The target is a dynein light chain from a bilaterian animal, a small subunit of the dynein motor complex. Its binding site combines a helical face, carrying both charged and hydrophobic side chains, with a neighbouring loop and short strand whose backbone is available for hydrogen bonding.

Target sequence: MAASRKAIHYYPLIRHADLCEETKHECVEIIVASCEKFPSNHEAAAKQIKETLDKRCGPSWHCVVGETFALEISYETKNIIYMFLNSNLGVCAWKCS

The binder is a 119-residue nanobody that starts as: EVQLVESGGGLVKPGGSLRLSCAASGFTFEDYSMAWFRQAPGKEREFVSKIDIFEDTTYADSVKGRFTISRDNAKNSLYLQMNSLRAEDTAVYYCARIDYGYDGREYIWGQGTLVTVSS

Computed backbone of the complex, before any changes:
Amino acid sequence: MAASRKAIHYYPLIRHADLCEETKHECVEIIVASCEKFPSNHEAAAKQIKETLDKRCGPSWHCVVGETFALEISYETKNIIYMFLNSNLGVCAWKCS
Amino acid sequence: EVQLVESGGGLVKPGGSLRLSCAASGFTFEDYSMAWFRQAPGKEREFVSKIDIFEDTTYADSVKGRFTISRDNAKNSLYLQMNSLRAEDTAVYYCARIDYGYDGREYIWGQGTLVTVSS
């Protein structure tokens, strides 16, 4: 039985960001760390991303994590990020009260 | 200005212990994932350990069970406790801040602290 090895780093690619620079940094850190913690449980990753963003950046954030999705939403200006991890895992997080 | 200043390196015998520290300034320390890397003579810089903003940790296989990364966000400090040191752990150890750009990641490096494990 081969030993399982955790990925050391996800490789992030920001596809679209409408955020101030300080918030963009926080979002990327939160997204990467959460997906690394739950690499096989996208629901848990999304929950942690949303809860952490609410705490650090104010409510109400929403988050989708998955390899395939289409999304059309309304969001508060300057409060959306859409990015990929390792070319195939998509994450979109946005704030909308 | 972002600064990372390592300390705690020195000469230690095999089986011994050292604790490295990295004092960070010029940024909001708690908002960044931090890492230790090392570079042995004639070799490329290699990953040792990472601690993220949730304090979850990752280790290179060669150091698991012997090294412990930690952070103290109130003191803007990163630590590496190194136990059961071996000759192959001899290297310059670098504190690093992980920066994400639009495509991939970069590192902000400290100056390094030398650890020599020798009889």
């Amino acid at each position: 039985m081969a030993a399982s090895r955790k990925a050391i780093h996800y490789y992030p690619l920001i596809r679209h960001a409408d955020l101030c620079e300080e918030t963009k940094h926080e979002c990327v850190e939160i997204i990467v760390a959460s997906c690394e913690k739950f690499p096989s449980n996208h629901e848990a990753a999304a929950k942690q991303i949303k809860e952490t963003l609410d705490k650090r950046c104010g409510p109400s954030w929403h988050c989708v994590v998955g390899e395939t999705f289409a999304l059309e939403i309304s969001y508060e200006t300057k409060n959306i990020i859409y990015m990929f991890l390792n070319s195939n895992l998509g994450v979109c997080a946005w704030k909308c009260s | 200005e972002v600064q990372l200043v390592e300390s705690g390196g020195g000469l230690v015998k095999p089986g011994g212990s050292l604790r490295l520290s990295c004092a960070a300034s010029g940024f909001t320390f708690e908002d960044y994932s931090m890492a230790w890397f090392r570079q042995a003579p004639g070799k490329e810089r290699e990953f040792v350990s990472k601690i993220d903003i949730f304090e979850d940790t990752t280790y290179a296989d060669s150091v698991k069970g012997r090294f412990t990364i930690s952070r103290d966000n109130a003191k803007n400090s990163l630590y590496l406790q190194m136990n059961s040191l071996r000759a192959e752990d001899t290297a310059v150890y670098y504190c690093a801040r992980i920066d994400y750009g639009y495509d991939g990641r970069e590192y902000i490096w400290g100056q390094g602290t030398l650890v020599t494990v020798s009889s």

All structures and outcomes here are computational predictions, and none comes from an experiment. Numbering runs sequentially along each chain, without an antibody scheme. Each variant is built on and compared with the best design so far, called the reference, and its edits are kept only if it does better.

D56T edits CDR2, where the binder's Asp56 lies against target Lys37 and forms a salt bridge with it. The variant's predicted affinity is maintained, and the reference stays. Thr56 only grazes the lysine, which suggests that this salt bridge adds little, as is common for charge pairs exposed to water.

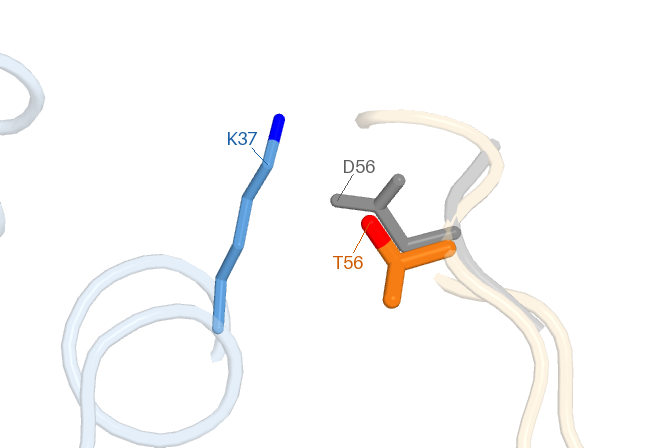
D56T beside target Lys37, with the old side chain in gray, the new one in orange and the target in blue. The close-ups each come from a single predicted structure, whose polar contacts are dashed; the text counts only contacts that most of the models share.

D31T edits CDR1. The binder's Asp31 makes a backbone hydrogen bond to target His25 and a salt bridge with Arg56, while sitting near Glu26. Computed binding strength seems higher, and this variant becomes the reference. Thr31 keeps the backbone bond and adds another hydrogen bond to His25. That bond, with relief of the repulsion from Glu26, probably outweighs the lost salt bridge.

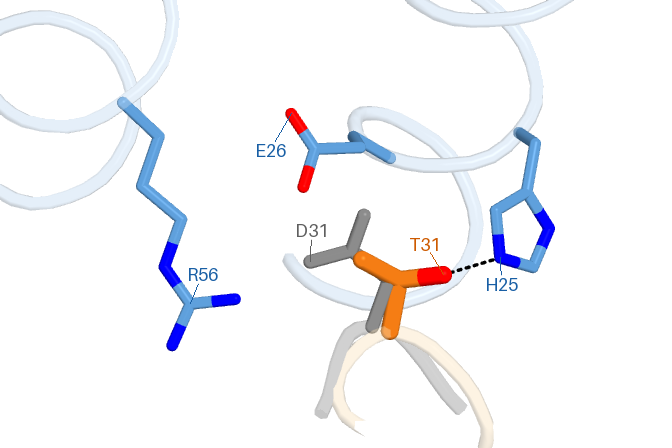
D31T with target His25, Glu26 and Arg56.

Y102D/R105Y edits CDR3. The binder's Tyr102 pairs backbones with target Ile14 and rests against Ile14 and Lys24, while its Arg105 hydrogen-bonds to the backbone of target Tyr10. With these edits, binding is predicted to improve greatly, and both are carried forward. Asp102 preserves the backbone pairing and forms a salt bridge with Lys24, and Tyr105 lies against target His9 and Tyr11. The binder's Phe47 and Lys50 also gain contacts with that target loop. Either the charge pair or the aromatic packing could explain the gain.

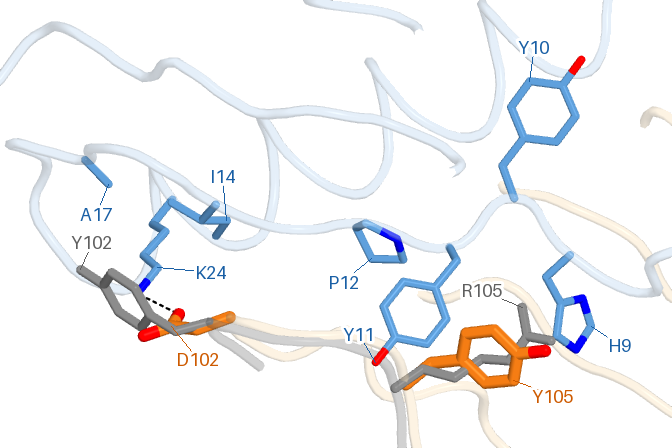
Y102D/R105Y with target His9, Tyr10, Tyr11, Ile14 and Lys24.

S33T/T58Y replaces the binder's Ser33, which hydrogen-bonds to target Glu29 through backbone and side chain, and Thr58, which has no consistent partner. The computed verdict is an improved binder, now the reference. Thr33 retains both bonds, Tyr58 merely brushes target Glu36 and Lys37, and the binder's Tyr105 loses its packing against target Tyr11. These contacts do not explain the gain, and neither edit can be credited alone.

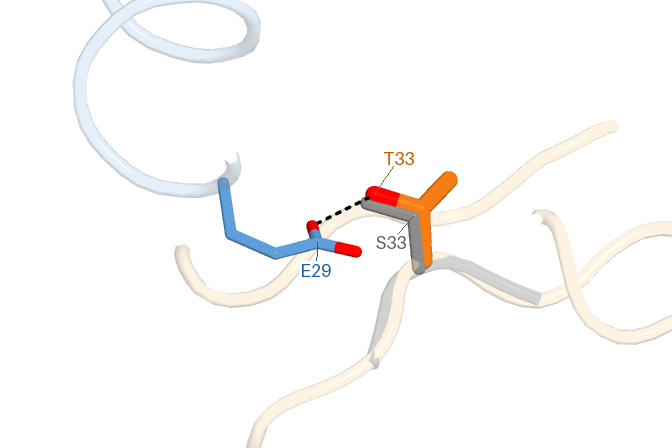
S33T beside target Glu29.

E30D/D102Y changes the binder's Glu30, which makes no lasting contact, and Asp102, the partner of target Ile14 and Lys24. Should the binder carry both edits, its affinity is expected to hold steady, so neither is kept. Asp30 just reaches target Arg56, while Tyr102 keeps the backbone pairing and trades the salt bridge for packing. Position 102 appears to accept either side chain, hinting that R105Y mattered more in the earlier pair, though it was not tested alone.

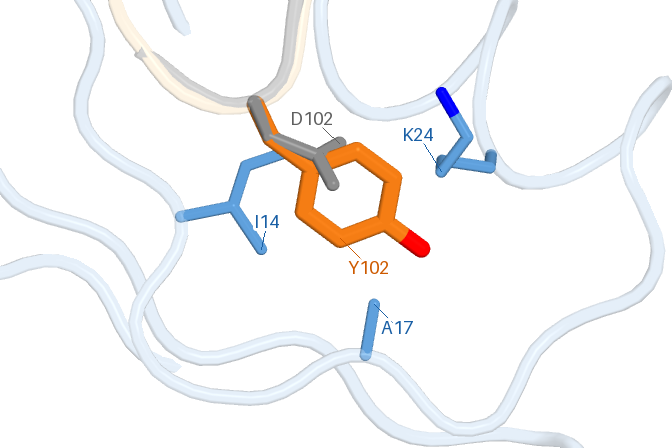
D102Y with target Ile14, Ala17 and Lys24.

G104M adds a side chain to the binder's Gly104, whose backbone hydrogen-bonds to that of target Pro12. Calculations indicate that the edit disfavors complex formation, and it is dropped. Met104 hardly meets Pro12, whose backbone bond passes to the binder's Asp103. Asp103 loses its hydrogen bond to target Tyr11, and the binder's Asp102 loses its bonds to Ile14 and Lys24. Glycine's small size and flexible backbone probably let CDR3 align with the target strand.

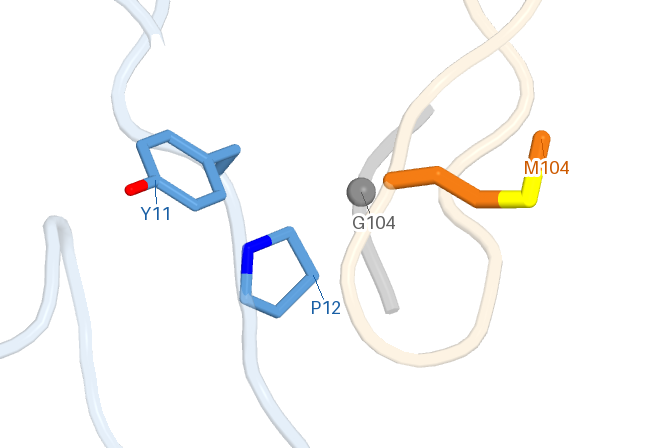
G104M with target Tyr11 and Pro12.

Y32P replaces the binder's Tyr32, which leans on target His25. Predicted affinity decreases, and the reference stands. Pro32 makes only glancing contact with target Glu29, and the neighbouring binder residue Thr31 loses its hydrogen bonds to His25. Removing the aromatic ring likely unsettles this part of CDR1, and proline's constrained backbone may add to the cost.

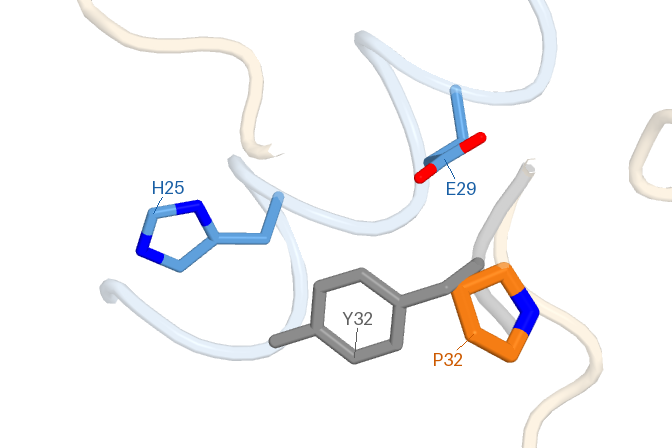
Y32P with target His25 and Glu29.

T31D/I98V alters the binder's Thr31, hydrogen-bonded to target His25, and Ile98, which sits against target His9. Modelled binding seems weaker than for the reference, so both edits are discarded. Asp31 regains the salt bridge with target Arg56 but again puts a negative charge near Glu26. The shorter Val98 leaves His9, which also loses hydrogen bonds from the binder's Lys50 and Tyr107. The result agrees with the earlier preference for threonine at 31, although the losses around His9 may contribute.

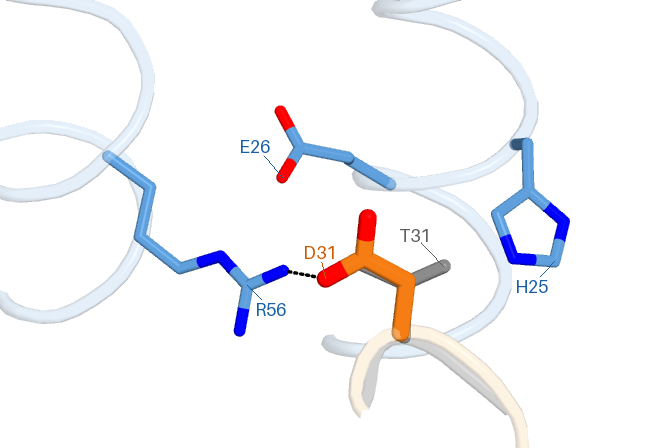
T31D with target His25, Glu26 and Arg56.

Y58L/G104F changes the binder's Tyr58, in light contact with target Glu36 and Lys37, and Gly104, the backbone partner of target Pro12. If these edits were made, predicted binding would be compromised, and they are not adopted. Leu58 skims target Ala7 and Ile8, and Phe104 scarcely meets Tyr11 and Pro12. As with methionine, the Pro12 bond shifts to the binder's Asp103, and Asp102 loses its backbone pairing and salt bridge. The repeated pattern points toward bulk at 104, without excluding an effect of Leu58.

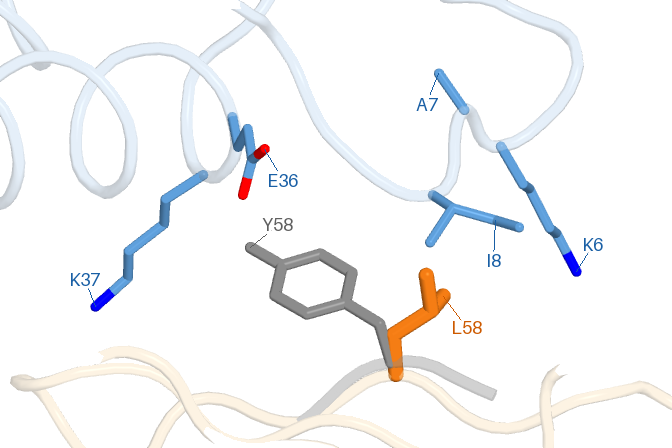
Y58L with target Ala7, Ile8, Glu36 and Lys37.

Y32T/I53H replaces the binder's Tyr32, against target His25, and Ile53, against target Glu29 and Ile30. The prediction is a severely impaired binder, leaving the reference unchanged. Thr32 gives up His25, and the binder's Thr31 again loses its hydrogen bonds. His53 rests on target Arg56 in place of the isoleucine's partners. Losing two holds on the same helix at once may explain the size of the drop.

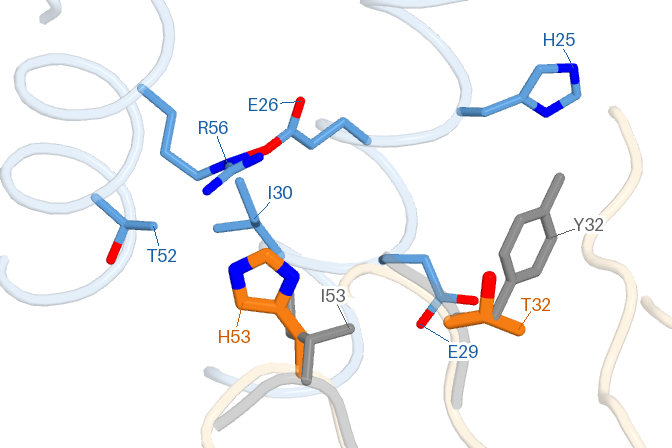
Y32T/I53H with target His25, Glu29, Ile30 and Arg56.

Y32F removes only the hydroxyl from the binder's Tyr32, beside target His25. With this edit, affinity is expected to hold steady, and the reference keeps tyrosine. Phe32 lies against His25 just as tyrosine does, and the neighbouring hydrogen bonds survive. The ring therefore seems to be the useful part of this residue.

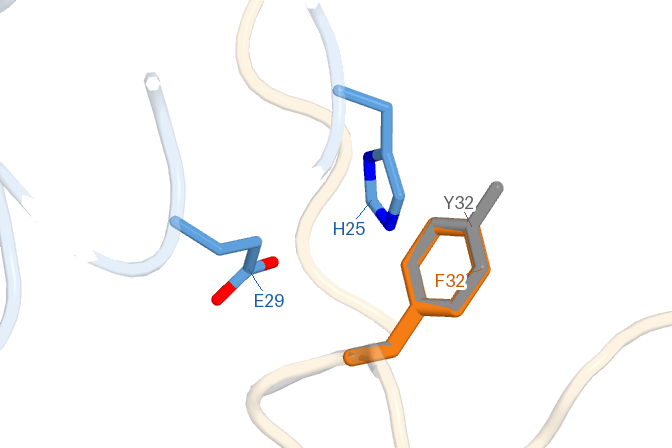
Y32F with target His25 and Glu29.

Y32L/G104I puts aliphatic side chains in place of the binder's Tyr32 and Gly104, the partners of target His25 and Pro12. Calculations indicate that the pair strongly disfavors complex formation, and it is set aside. Leu32 only grazes target Glu29, and Ile104 only grazes target Arg5. The binder's Thr31 and Ile98 lose their holds on His25 and His9, and a new hydrogen bond from its Asp99 to His25 apparently cannot compensate. Disturbing CDR1 and CDR3 together probably shifts how the binder sits.

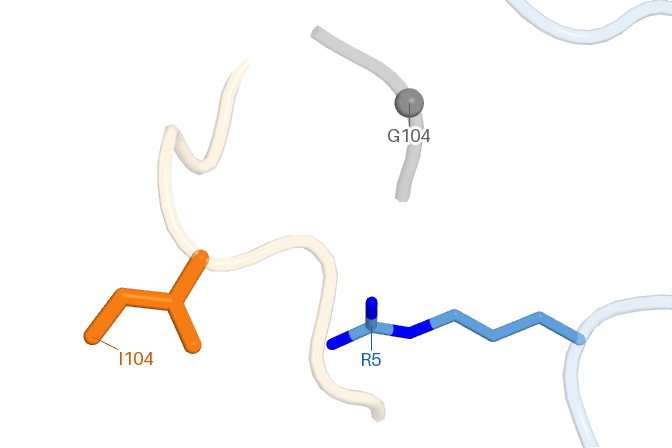
G104I near target Arg5, with the old binder superimposed on the new pose.

D102Y/G104P edits the binder's Asp102 and Gly104, which pair with the target backbone at Ile14 and Pro12. The variant's predicted affinity decreases sharply, and the reference remains. Both backbone bonds and the salt bridge to target Lys24 disappear, leaving Tyr102 faintly touching Pro12 and Pro104 against target Tyr11. Since tyrosine at 102 is tolerated elsewhere, proline is the likelier cause: it restricts the loop and has no amide hydrogen to donate.

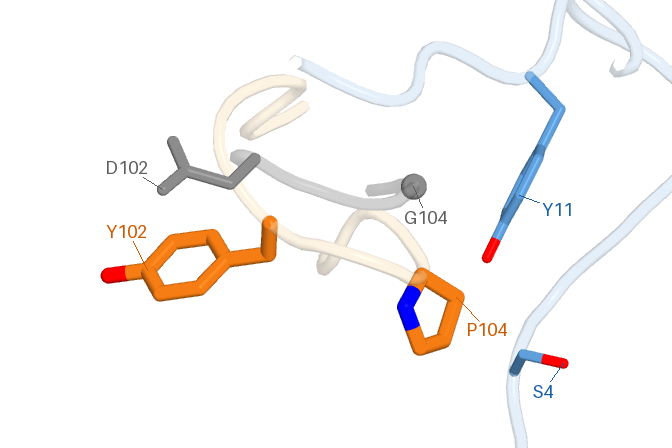
D102Y/G104P with target Ser4 and Tyr11, the old binder overlaid on the new pose.

T33K/Y100A changes the binder's Thr33, hydrogen-bonded to target Glu29, and Tyr100, which spans target Pro12, Val28, Glu29 and Val32. Computed binding strength seems lower than for the reference, and neither edit is kept. Lys33 forms a salt bridge with target Glu36 but gives up the hydrogen bonds to Glu29, while Ala100 reaches only Val28. The binder's Ile98 and Tyr107 also let go of target His9. A new charge pair probably cannot repay the lost bonds and the space left between strand and helix.

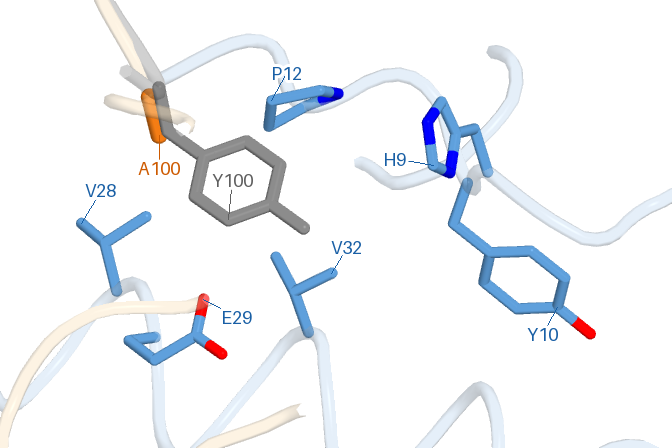
Y100A with target Pro12, Val28, Glu29 and Val32.

D103I replaces the binder's Asp103, which hydrogen-bonds to target Tyr11 and lies against Tyr11 and Leu13. If it were made, modelled binding would be essentially untouched, so the reference stays. Ile103 keeps only the packing against Tyr11. Either the lost contacts are worth little or a more hydrophobic contact offsets them.

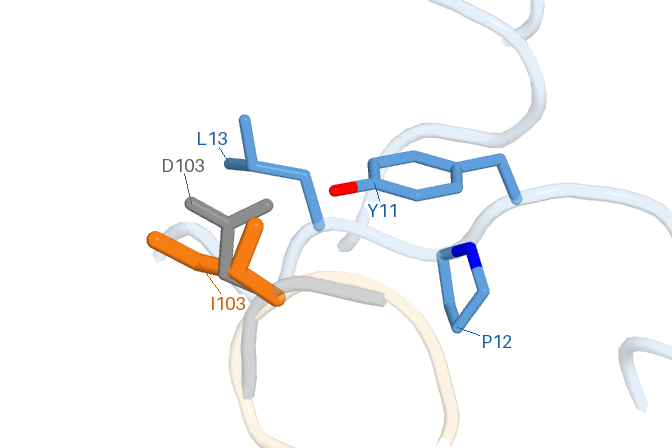
D103I with target Tyr11, Pro12 and Leu13.

T31K/I53H alters the binder's Thr31, bonded to target His25, and Ile53, seated on target Glu29 and Ile30. Should the binder carry both, its affinity is predicted to fall, and they are not retained. Lys31 forms salt bridges with target Glu22 and Glu26, and His53 hydrogen-bonds to target Arg56, but both positions abandon their former partners. The new polar contacts seem a poor exchange, though the cost cannot be divided between the edits.

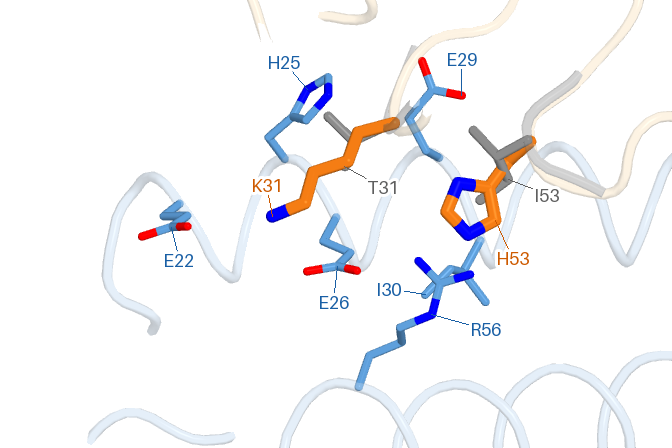
T31K/I53H with target Glu22, His25, Glu26, Glu29, Ile30 and Arg56.

The best design overall carries D31T/S33T/T58Y/Y102D/R105Y. It is predicted to bind far better than the starting nanobody, and its interface is modelled with confidence.

Final sequence: EVQLVESGGGLVKPGGSLRLSCAASGFTFETYTMAWFRQAPGKEREFVSKIDIFEDTYYADSVKGRFTISRDNAKNSLYLQMNSLRAEDTAVYYCARIDYGDDGYEYIWGQGTLVTVSS

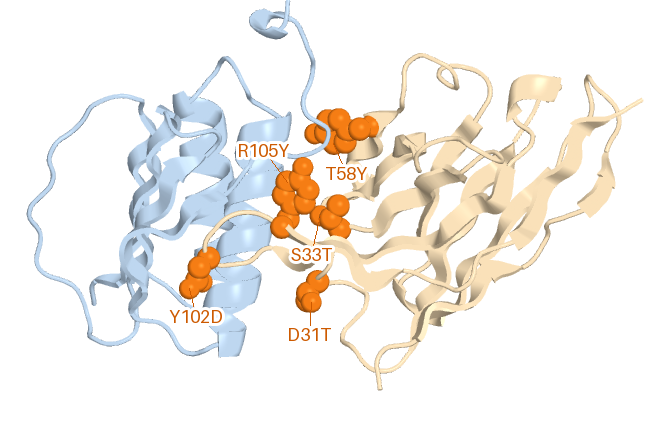
The whole final complex, with the target in pale blue, the binder in pale orange and the side chains that differ from the start as orange spheres.

The predictions favor a binder that holds the target's strand and helix together. In CDR3, binder positions 102 and 104 pair with the backbone of target Ile14 and Pro12, with glycine preferred at 104 and either aspartate or tyrosine accepted at 102. Position 103 takes aspartate or isoleucine. The favored design also has a large ring at 100 between strand and helix, and surrounds target His9 with Lys50, Ile98, Tyr105 and Tyr107.

Along the helix, the predictions favor a small, neutral hydrogen-bonding residue at binder position 31 and an aromatic ring at 32, both facing target His25. A hydroxyl at 33 for target Glu29 and a hydrophobic side chain at 53 for target Ile30 also appear useful, though, as at 100, the evidence comes from paired edits. The predictions argue against bulk or proline at 104, losing the ring at 32, placing an acid beside target Glu26, and trading close packing and hydrogen bonds for surface salt bridges.